The target was a phosphohistidine phosphatase from the Bacteroidota/Chlorobiota group, or possibly one domain of it. Its binding site was made mostly of loops, with contributions from helices and a strand, and it mixed basic side chains with histidines, asparagines, prolines and a tryptophan.

Target sequence: MKQIYFIRHAKSDWSNPQLNDHERPLNKRGMKDAPLMAEIMQKSGISPDAIFSSTAKRAFTTAEIFFRYFPKAHLVAVPELYHANEITLQDFITYTDNKYNTIFIIAHNPGLNFFCSFYPEFSLPNIPTTGVIGIEADIDNWTDFNIKKSRIILEDYPKKHK

Starting design, a minibinder of 79 residues: LRSKPGQILIVAAIDKNGNELGRAAVKDFTRAMILERLFDLYQDLTDEEKKNAELRVLSEGVSDEAKQVVQDFYREMFQ

The predicted pose of the binder on its target:
């Protein structure tokens, strides 16, 4: 069994529209929501082998916060996860090193929404910031990953806990 | 889709009484960046606001293609 937890990066600071998008930071809400969700996942017994993140400042800051709660995971900045679409996400999963059994992928909408929309049990109109979609795949090797061999096992987000 | 350098797209969510509920602004935008920002705006609206809101492009000089991205998002998420 393999597990993937998709995490949309935490809330961004939009107060300065002139910022380069890749360098846009988290806002105060995002700085609070990221540790909230990381702690909830840790206390539920979720334990990643690796944390893969978009290189965007908002995504990697989210990933660094999660790393504080999961310090045994390998934290990896992955340029192709920046605004990755659903096809890129699928390819990334299939090329993941088999030594990892549980992975976190911190990335962006719309790619995350579109990827998850292929699951019949996906119930959210939008994955909110710091939203978590857990997927369990009945596979031995990541190269065999297929949406049809997997199911959503978690839909969680900050508003559920406030 | 890619904007001219320095171009800013501004989109407002407007209720039936003409009140602005929120706005999205994004510079040097691609289709993915427009959509990411619009999903963030959508998240900030209440269920009641989503029911009653329209999206309006406020910035001048925006291409028909960029306007269509906003219109398609509205149709998909608000209709």

All structures were model-generated, and the effects on binding were predicted from those models rather than measured.

The binder approached mainly with its first helix. Ala32 and Met33 lay against target His83, Leu35 and Phe39 against target Pro110, Arg37 against target Trp14, and Tyr42 against target Asn126. On the same helix, Glu36 paired with target Arg58, Asp40 and Asp44 paired with target Lys11, and Gln43 hydrogen-bonded to target Thr129. Lys27, on the binder's second strand, reached target Gln18, and Met77, on its second helix, touched target Pro125. Each mutant was made from the best design so far and compared with it.

The D44L mutation greatly worsened predicted affinity for the target. Asp44, on the binder's first helix, had formed salt bridges with target Lys11 and Arg29, and with leucine there the binder could not be placed reliably. Leucine branches as aspartate does but cannot pair with a positive charge, which probably made it a poor neighbor for these basic residues. The starting design was kept.

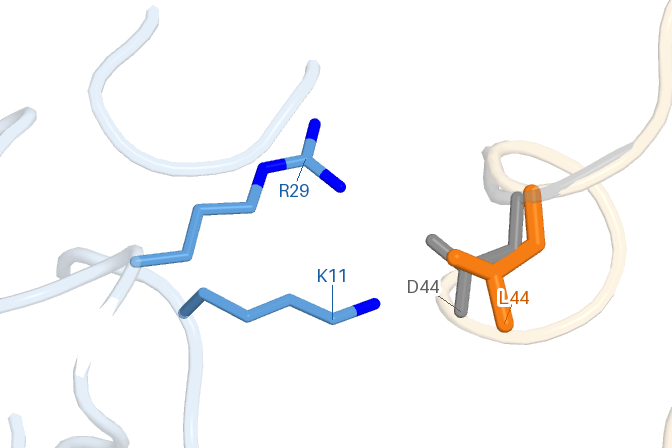
D44L laid onto the earlier design's pose, with the old side chain in gray, the new one in orange, and target Lys11 and Arg29 in blue. Only one of the repeated predictions is pictured each time, with dashes for its possible hydrogen bonds; the text goes by what most predictions agree on, which may be fewer bonds.

If E36D was made, the binder was predicted to bind far better. Glu36, on the first helix, had hydrogen-bonded to target His9, His83 and His108. Aspartate, one methylene shorter, gave up those bonds but added a salt bridge with target Arg8. It still paired with target Arg58, rested on target His83 and lay near the like charge of target Asp21. The shorter reach may have positioned the carboxylate better among the arginines. This mutant became the best design so far.

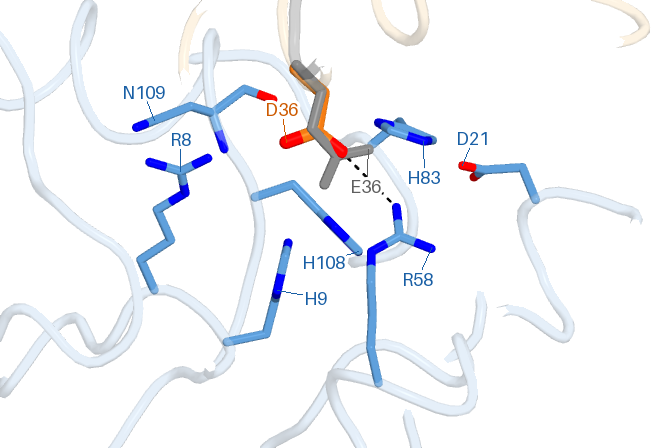
E36D among target Arg8, His9, Asp21, Arg58, His83 and His108.

The D36T+R37L mutant was expected to bind much less tightly than the best design so far. In the binder, Asp36 had paired with target Arg8 and Arg58, and Arg37 had lain against target Trp14. The mutant gave no trustworthy model of the complex. Losing the carboxylate was a plausible cause, but its effect could not be separated from that of the leucine.

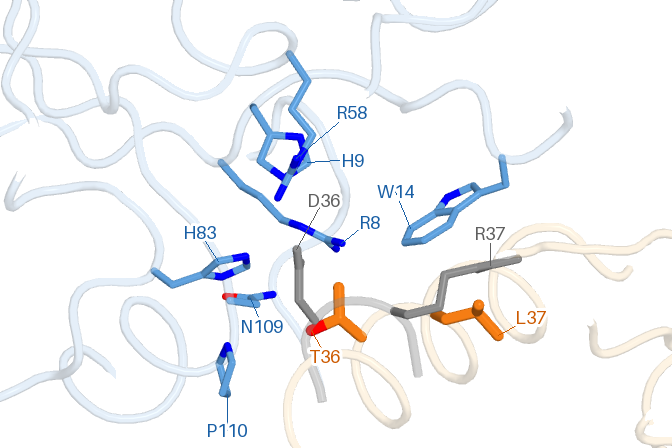
D36T+R37L near target Arg8, Trp14, Arg58 and His83.

With F39W in place, computed binding was far weaker. Phe39, on the first helix, had fitted against target Asn109, Pro110 and Asn126. Tryptophan kept the asparagine contacts but traded target Pro110 for Asn113. Binder Tyr42 also came away from target Asn126, and binder Met77 from target Pro125, suggesting that the bulkier ring kept its neighbors from settling onto the surface.

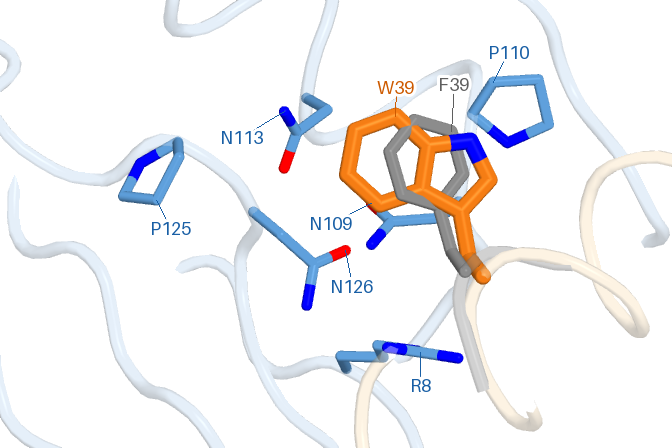
F39W beside target Asn109, Pro110, Asn113, Pro125 and Asn126.

A32H lowered predicted affinity. The methyl group of Ala32, early in the binder's first helix, had sat against target His83, whereas histidine touched target Asn85 and Pro110 instead. The new contacts apparently did not make up for the close fit of a small side chain.

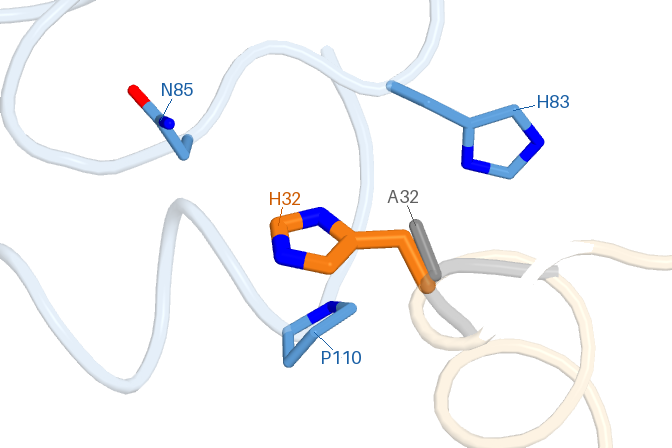
A32H with target His83, Asn85 and Pro110.

If A32G+M33I was introduced, the binder was expected to bind worse. Ile33 met target Asp21 and His83 just as Met33 had, but Gly32 only grazed target His83, Asn109 and Pro110, where alanine had rested on the histidine. Glycine offers little packing surface and tends to destabilize helices, so it was the likelier cause, although this pair alone could not establish that.

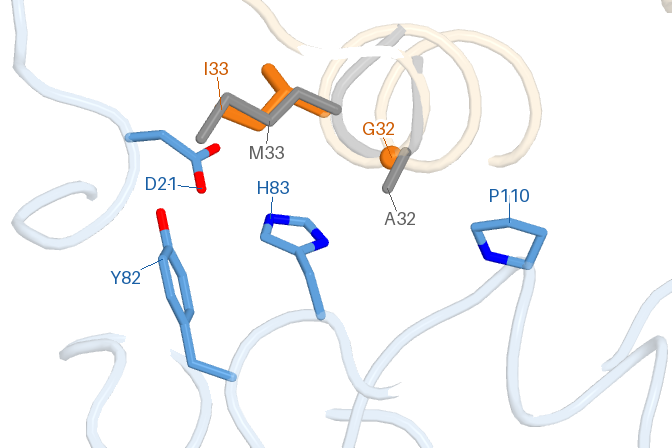
A32G+M33I with target Asp21, Tyr82, His83 and Pro110.

The D36N mutant was predicted to bind far less tightly than the best design so far. Asparagine is about the size of aspartate but neutral, and the salt bridges to target Arg8 and Arg58 gave way to hydrogen bonds with target Arg8, Asn109 and Asn126. The whole binder shifted: its Ile8 met target Pro17 and Gln18, its Ala25 met target Trp14, and its Ala32 and Met33 lost their contacts. The negative charge therefore seemed to help hold the helix in position.

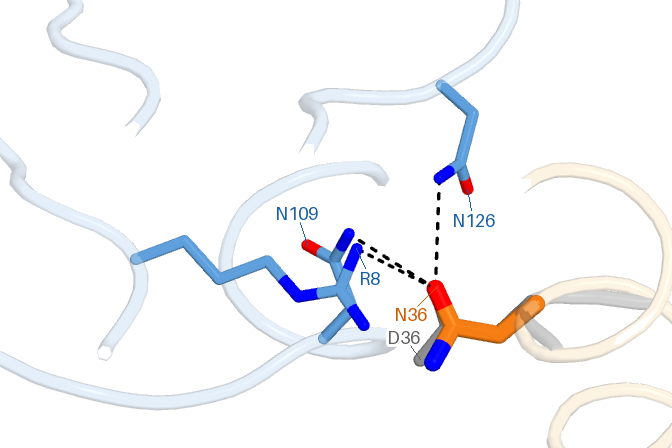
D36N, with the old binder laid onto the new pose, near target Arg8, Asn109 and Asn126.

With A32K+M77K in place, modelled binding was much weaker. Binder Ala32 had touched target His83 and binder Met77 had touched target Pro125, but no dependable arrangement emerged for the mutant. Each mutation put a positive charge where a nonpolar side chain had faced an already basic site, and either could have been responsible.

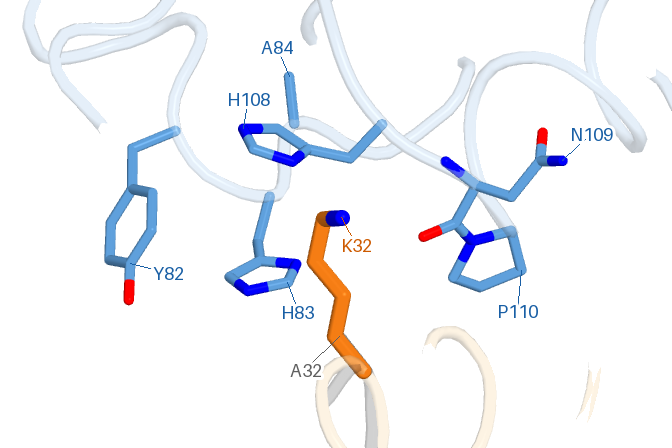
A32K laid onto the earlier design's pose, near target Tyr82, His83, His108 and Pro110.

For S3G+A24L, predicted affinity fell sharply. Neither position 3, in a binder loop, nor position 24, on its second strand, made lasting contact with the target before or after. The contacts did not explain the result, though an effect on the binder's own fold was possible.

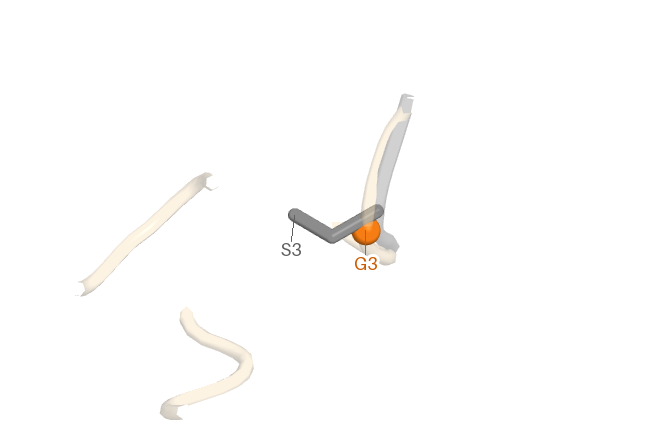
S3G, with no target residue close enough to be drawn.

If D44S was made, the binder was predicted to bind far worse. Serine removed the carboxylate that had paired with target Lys11 and Arg29, and the binder's placement became uncertain. A small polar residue had now fared poorly where a hydrophobic one had too, pointing to negative charge as the useful property. The best design so far still carried E36D alone.

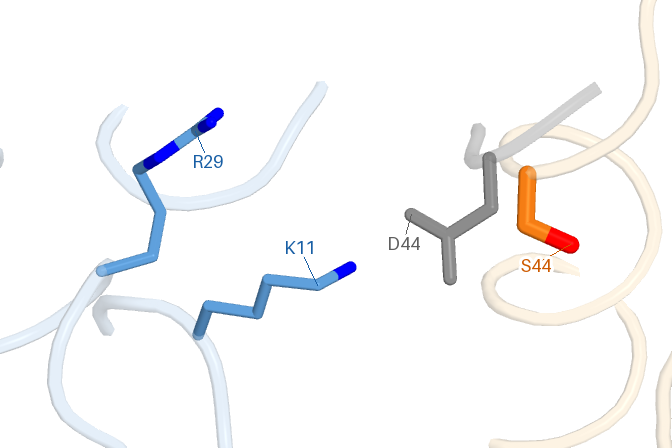
D44S beside target Lys11 and Arg29.

The Q43E+N52P mutant was expected to bind more tightly than the best design so far. On the first helix, Glu43 preserved glutamine's packing against target Pro128 and Thr129 and its hydrogen bonds to that threonine, while adding salt bridges with target Arg8 and Arg29. Position 52, in a binder loop, had no persistent target contact as either residue. Elsewhere, binder Asp47 gained salt bridges with target Arg29 and Lys159, the backbone of binder Asp40 bonded to target Lys11, and binder Asp44 let go of target Arg29. Neither mutation could be credited separately from this comparison, and both were carried forward.

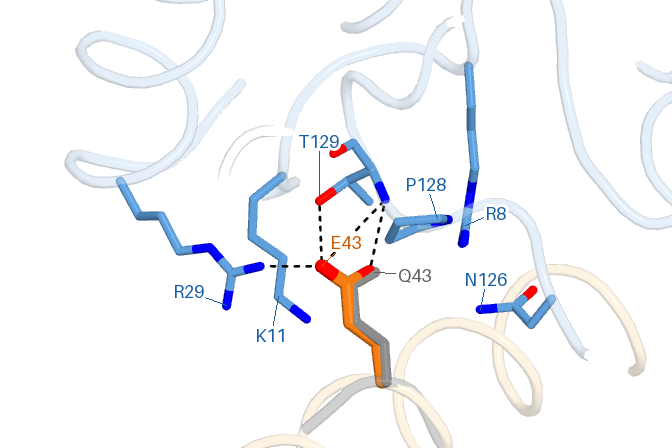
Q43E among target Arg8, Lys11, Arg29, Pro128 and Thr129.

With E43Q in place, predicted binding was about the same as for the best design so far. The restored glutamine still touched target Pro128 and hydrogen-bonded to target Thr129, but this position's salt bridges disappeared, as did the backbone bond from binder Asp40 to target Lys11. Since Pro52 remained, the reversion suggested that N52P had supplied much of the preceding gain, perhaps by stiffening the binder's loop. It also showed why a new salt bridge should not automatically get the credit. Glu43 was retained.

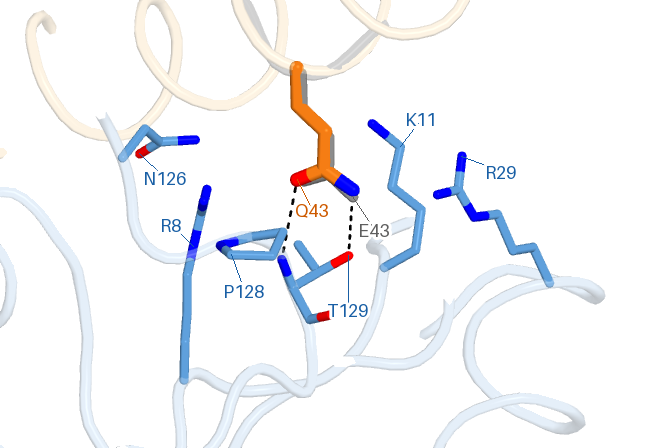
E43Q among target Arg8, Lys11, Arg29, Pro128 and Thr129.

L35K+D40Y brought a large drop in computed affinity. On the first helix, Leu35 had covered target Pro110, while Asp40 had nestled against target Lys11 and Trp14, forming a salt bridge with the former and a hydrogen bond with the latter. The mutant could not be positioned with confidence. A charge at a nonpolar contact, a bulky ring in place of an acid, or both could have accounted for the loss.

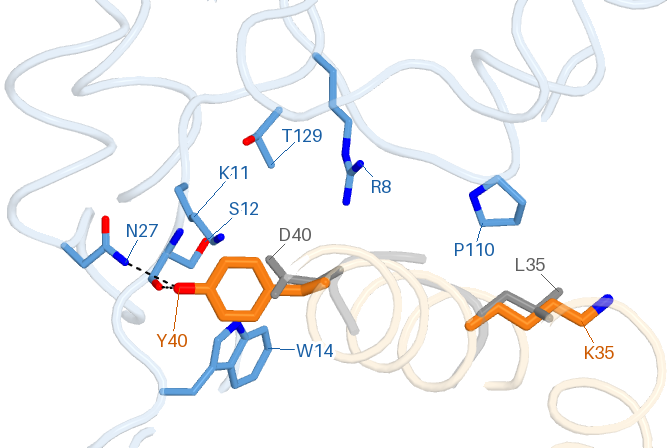
L35K+D40Y near target Lys11, Ser12, Trp14 and Pro110.

If F39Y was made, the binder was expected to bind about equally well. Tyrosine lay against target Asn109, Pro110 and Asn126, as phenylalanine had. Read alongside F39W, this suggested that the patch suited a single six-membered ring and tolerated an added hydroxyl. Phe39 stayed.

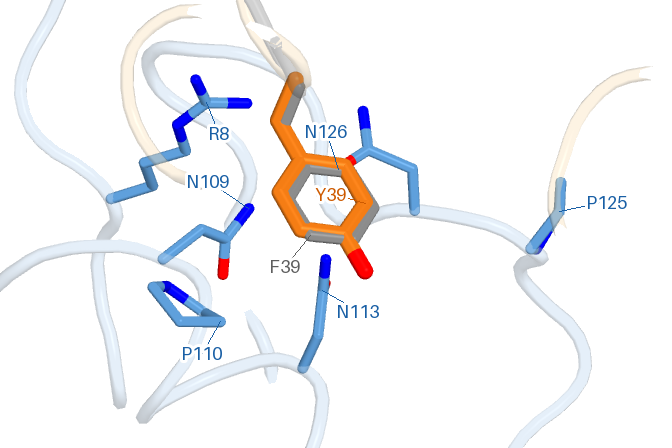
F39Y beside target Asn109, Pro110, Asn113 and Asn126.

The D36L+D40W mutant was predicted to bind much less tightly than the best design so far. Binder Asp36 had paired with target Arg58, and binder Asp40 with target Lys11. With hydrophobic residues at both positions, no convincing complex was found. This agreed with the other neutral replacements of Asp36, but it did not reveal what Asp40 contributed on its own.

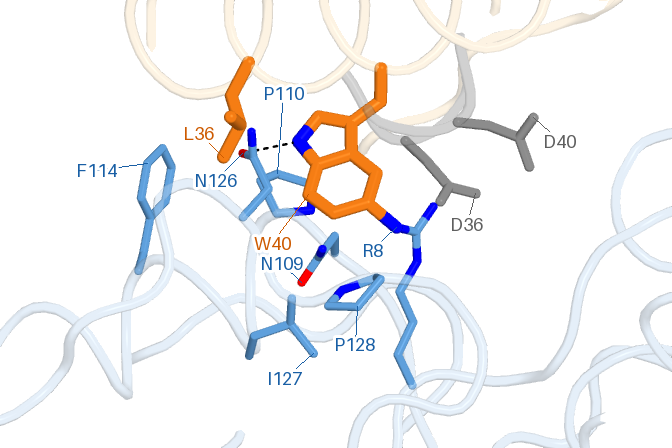
D36L+D40W with target Arg8, Asn109, Pro110, Phe114 and Asn126.

With M33I in place, modelled binding was essentially unchanged. Isoleucine reproduced methionine's contacts with target Asp21 and His83, so either nonpolar side chain seemed to serve at this spot on the first helix. That strengthened the case against glycine in A32G+M33I, although the background design had changed since then. Met33 was kept.

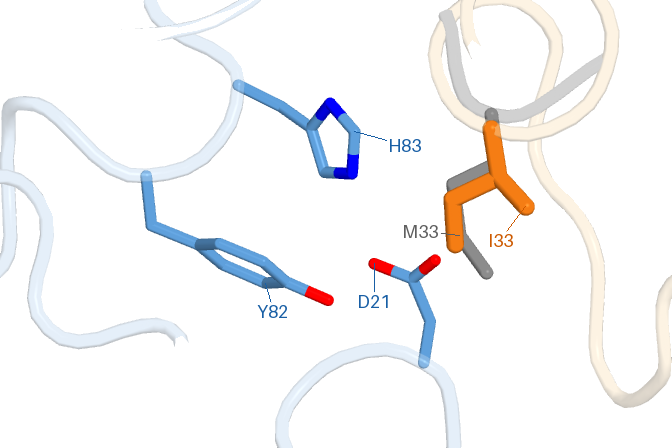
M33I beside target Asp21, Tyr82 and His83.

For R37S+M77I, predicted affinity was greatly reduced. Ser37 still touched target Trp14, as arginine had, but Ile77 on the second helix lost methionine's contact with target Pro125. Binder Asp47 also lost its salt bridge to target Arg29, while binder Met33 picked up target Tyr82. Both replacements had a shorter reach, which may have mattered, but their effects were not separated.

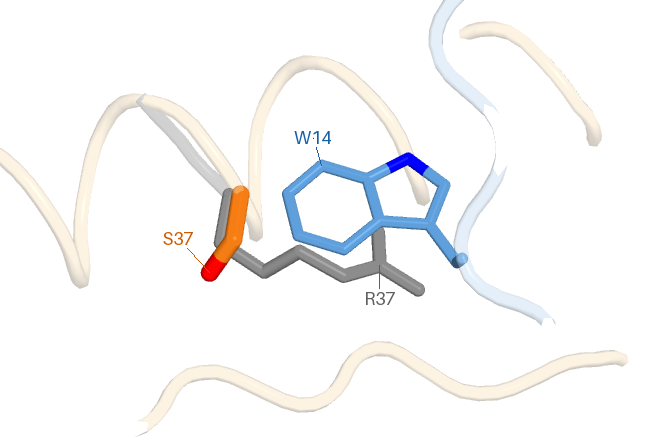
R37S beside target Trp14.

If K27D+R37K was introduced, the binder was expected to bind far worse. On the second strand, Lys27 had leaned on target Gln18 and bonded to its backbone, whereas Asp27 met target Asn20 and the backbone of target Asp21. Lys37 stayed against target Trp14 and paired with target Asp21, but it also came close to the positive charges of target Arg24 and Arg58. Binder Ala25 gained contact with target Trp14, and binder Asp44 regained target Arg29. Repulsion, the lost hold on target Gln18, or both may have outweighed these gains, and neither mutation was kept.

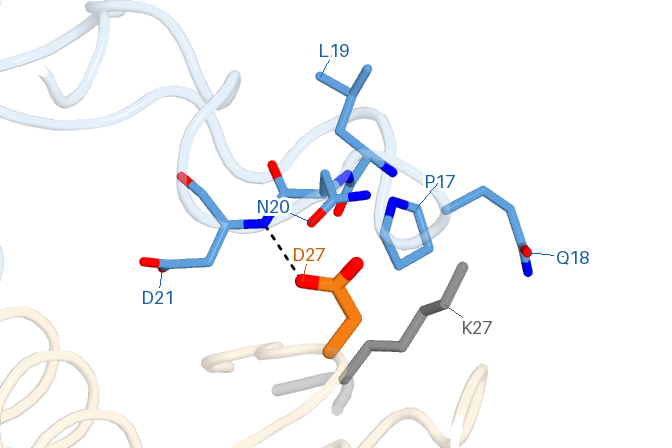
K27D beside target Pro17, Gln18, Leu19, Asn20 and Asp21.

The best design overall carried E36D+Q43E+N52P. It was predicted to bind far better than the starting design, and its interface was modelled with confidence.

Final sequence: LRSKPGQILIVAAIDKNGNELGRAAVKDFTRAMILDRLFDLYEDLTDEEKKPAELRVLSEGVSDEAKQVVQDFYREMFQ

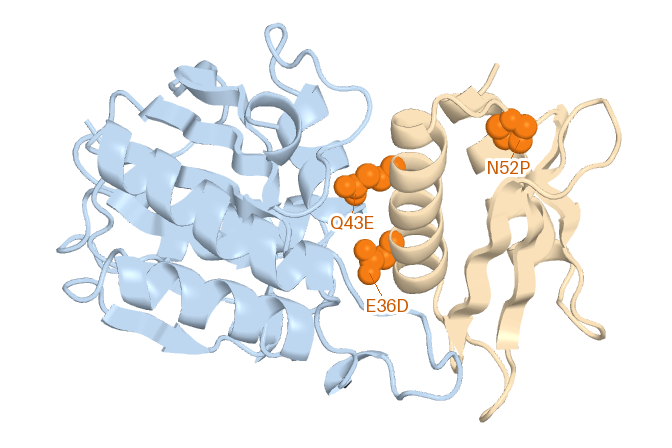
The whole final complex, with the target in pale blue, the binder in pale orange and the side chains that differ from the start as orange spheres.

Taken together, the predictions favored a helix that presented acidic side chains to the target's basic site. The clearest preference was for aspartate at binder position 36, facing target Arg58 and His83, where both the longer glutamate and the neutral asparagine fared far worse. Binder position 44 also favored aspartate, near target Lys11. Binder Asp40 and Asp47 extended this acidic face, although the former was changed only in pairs and the latter never. Binder position 43 accepted either glutamate or glutamine, each bonding to target Thr129, and proline at binder position 52 appeared helpful without a direct contact.

Around those charges, the predictions favored closely fitted packing: alanine at binder position 32, methionine or isoleucine at 33, and phenylalanine or tyrosine at 39. The binder's Lys27, Leu35, Arg37 and Met77 seemed worth preserving, on the weaker evidence of paired mutations. The changes to avoid were neutral residues at binder positions 36 and 44, tryptophan at 39, and anything tried that was larger or smaller than alanine at 32. Positions away from the interface also called for care, since S3G+A24L was strongly disfavored even though neither residue held a steady contact with the target.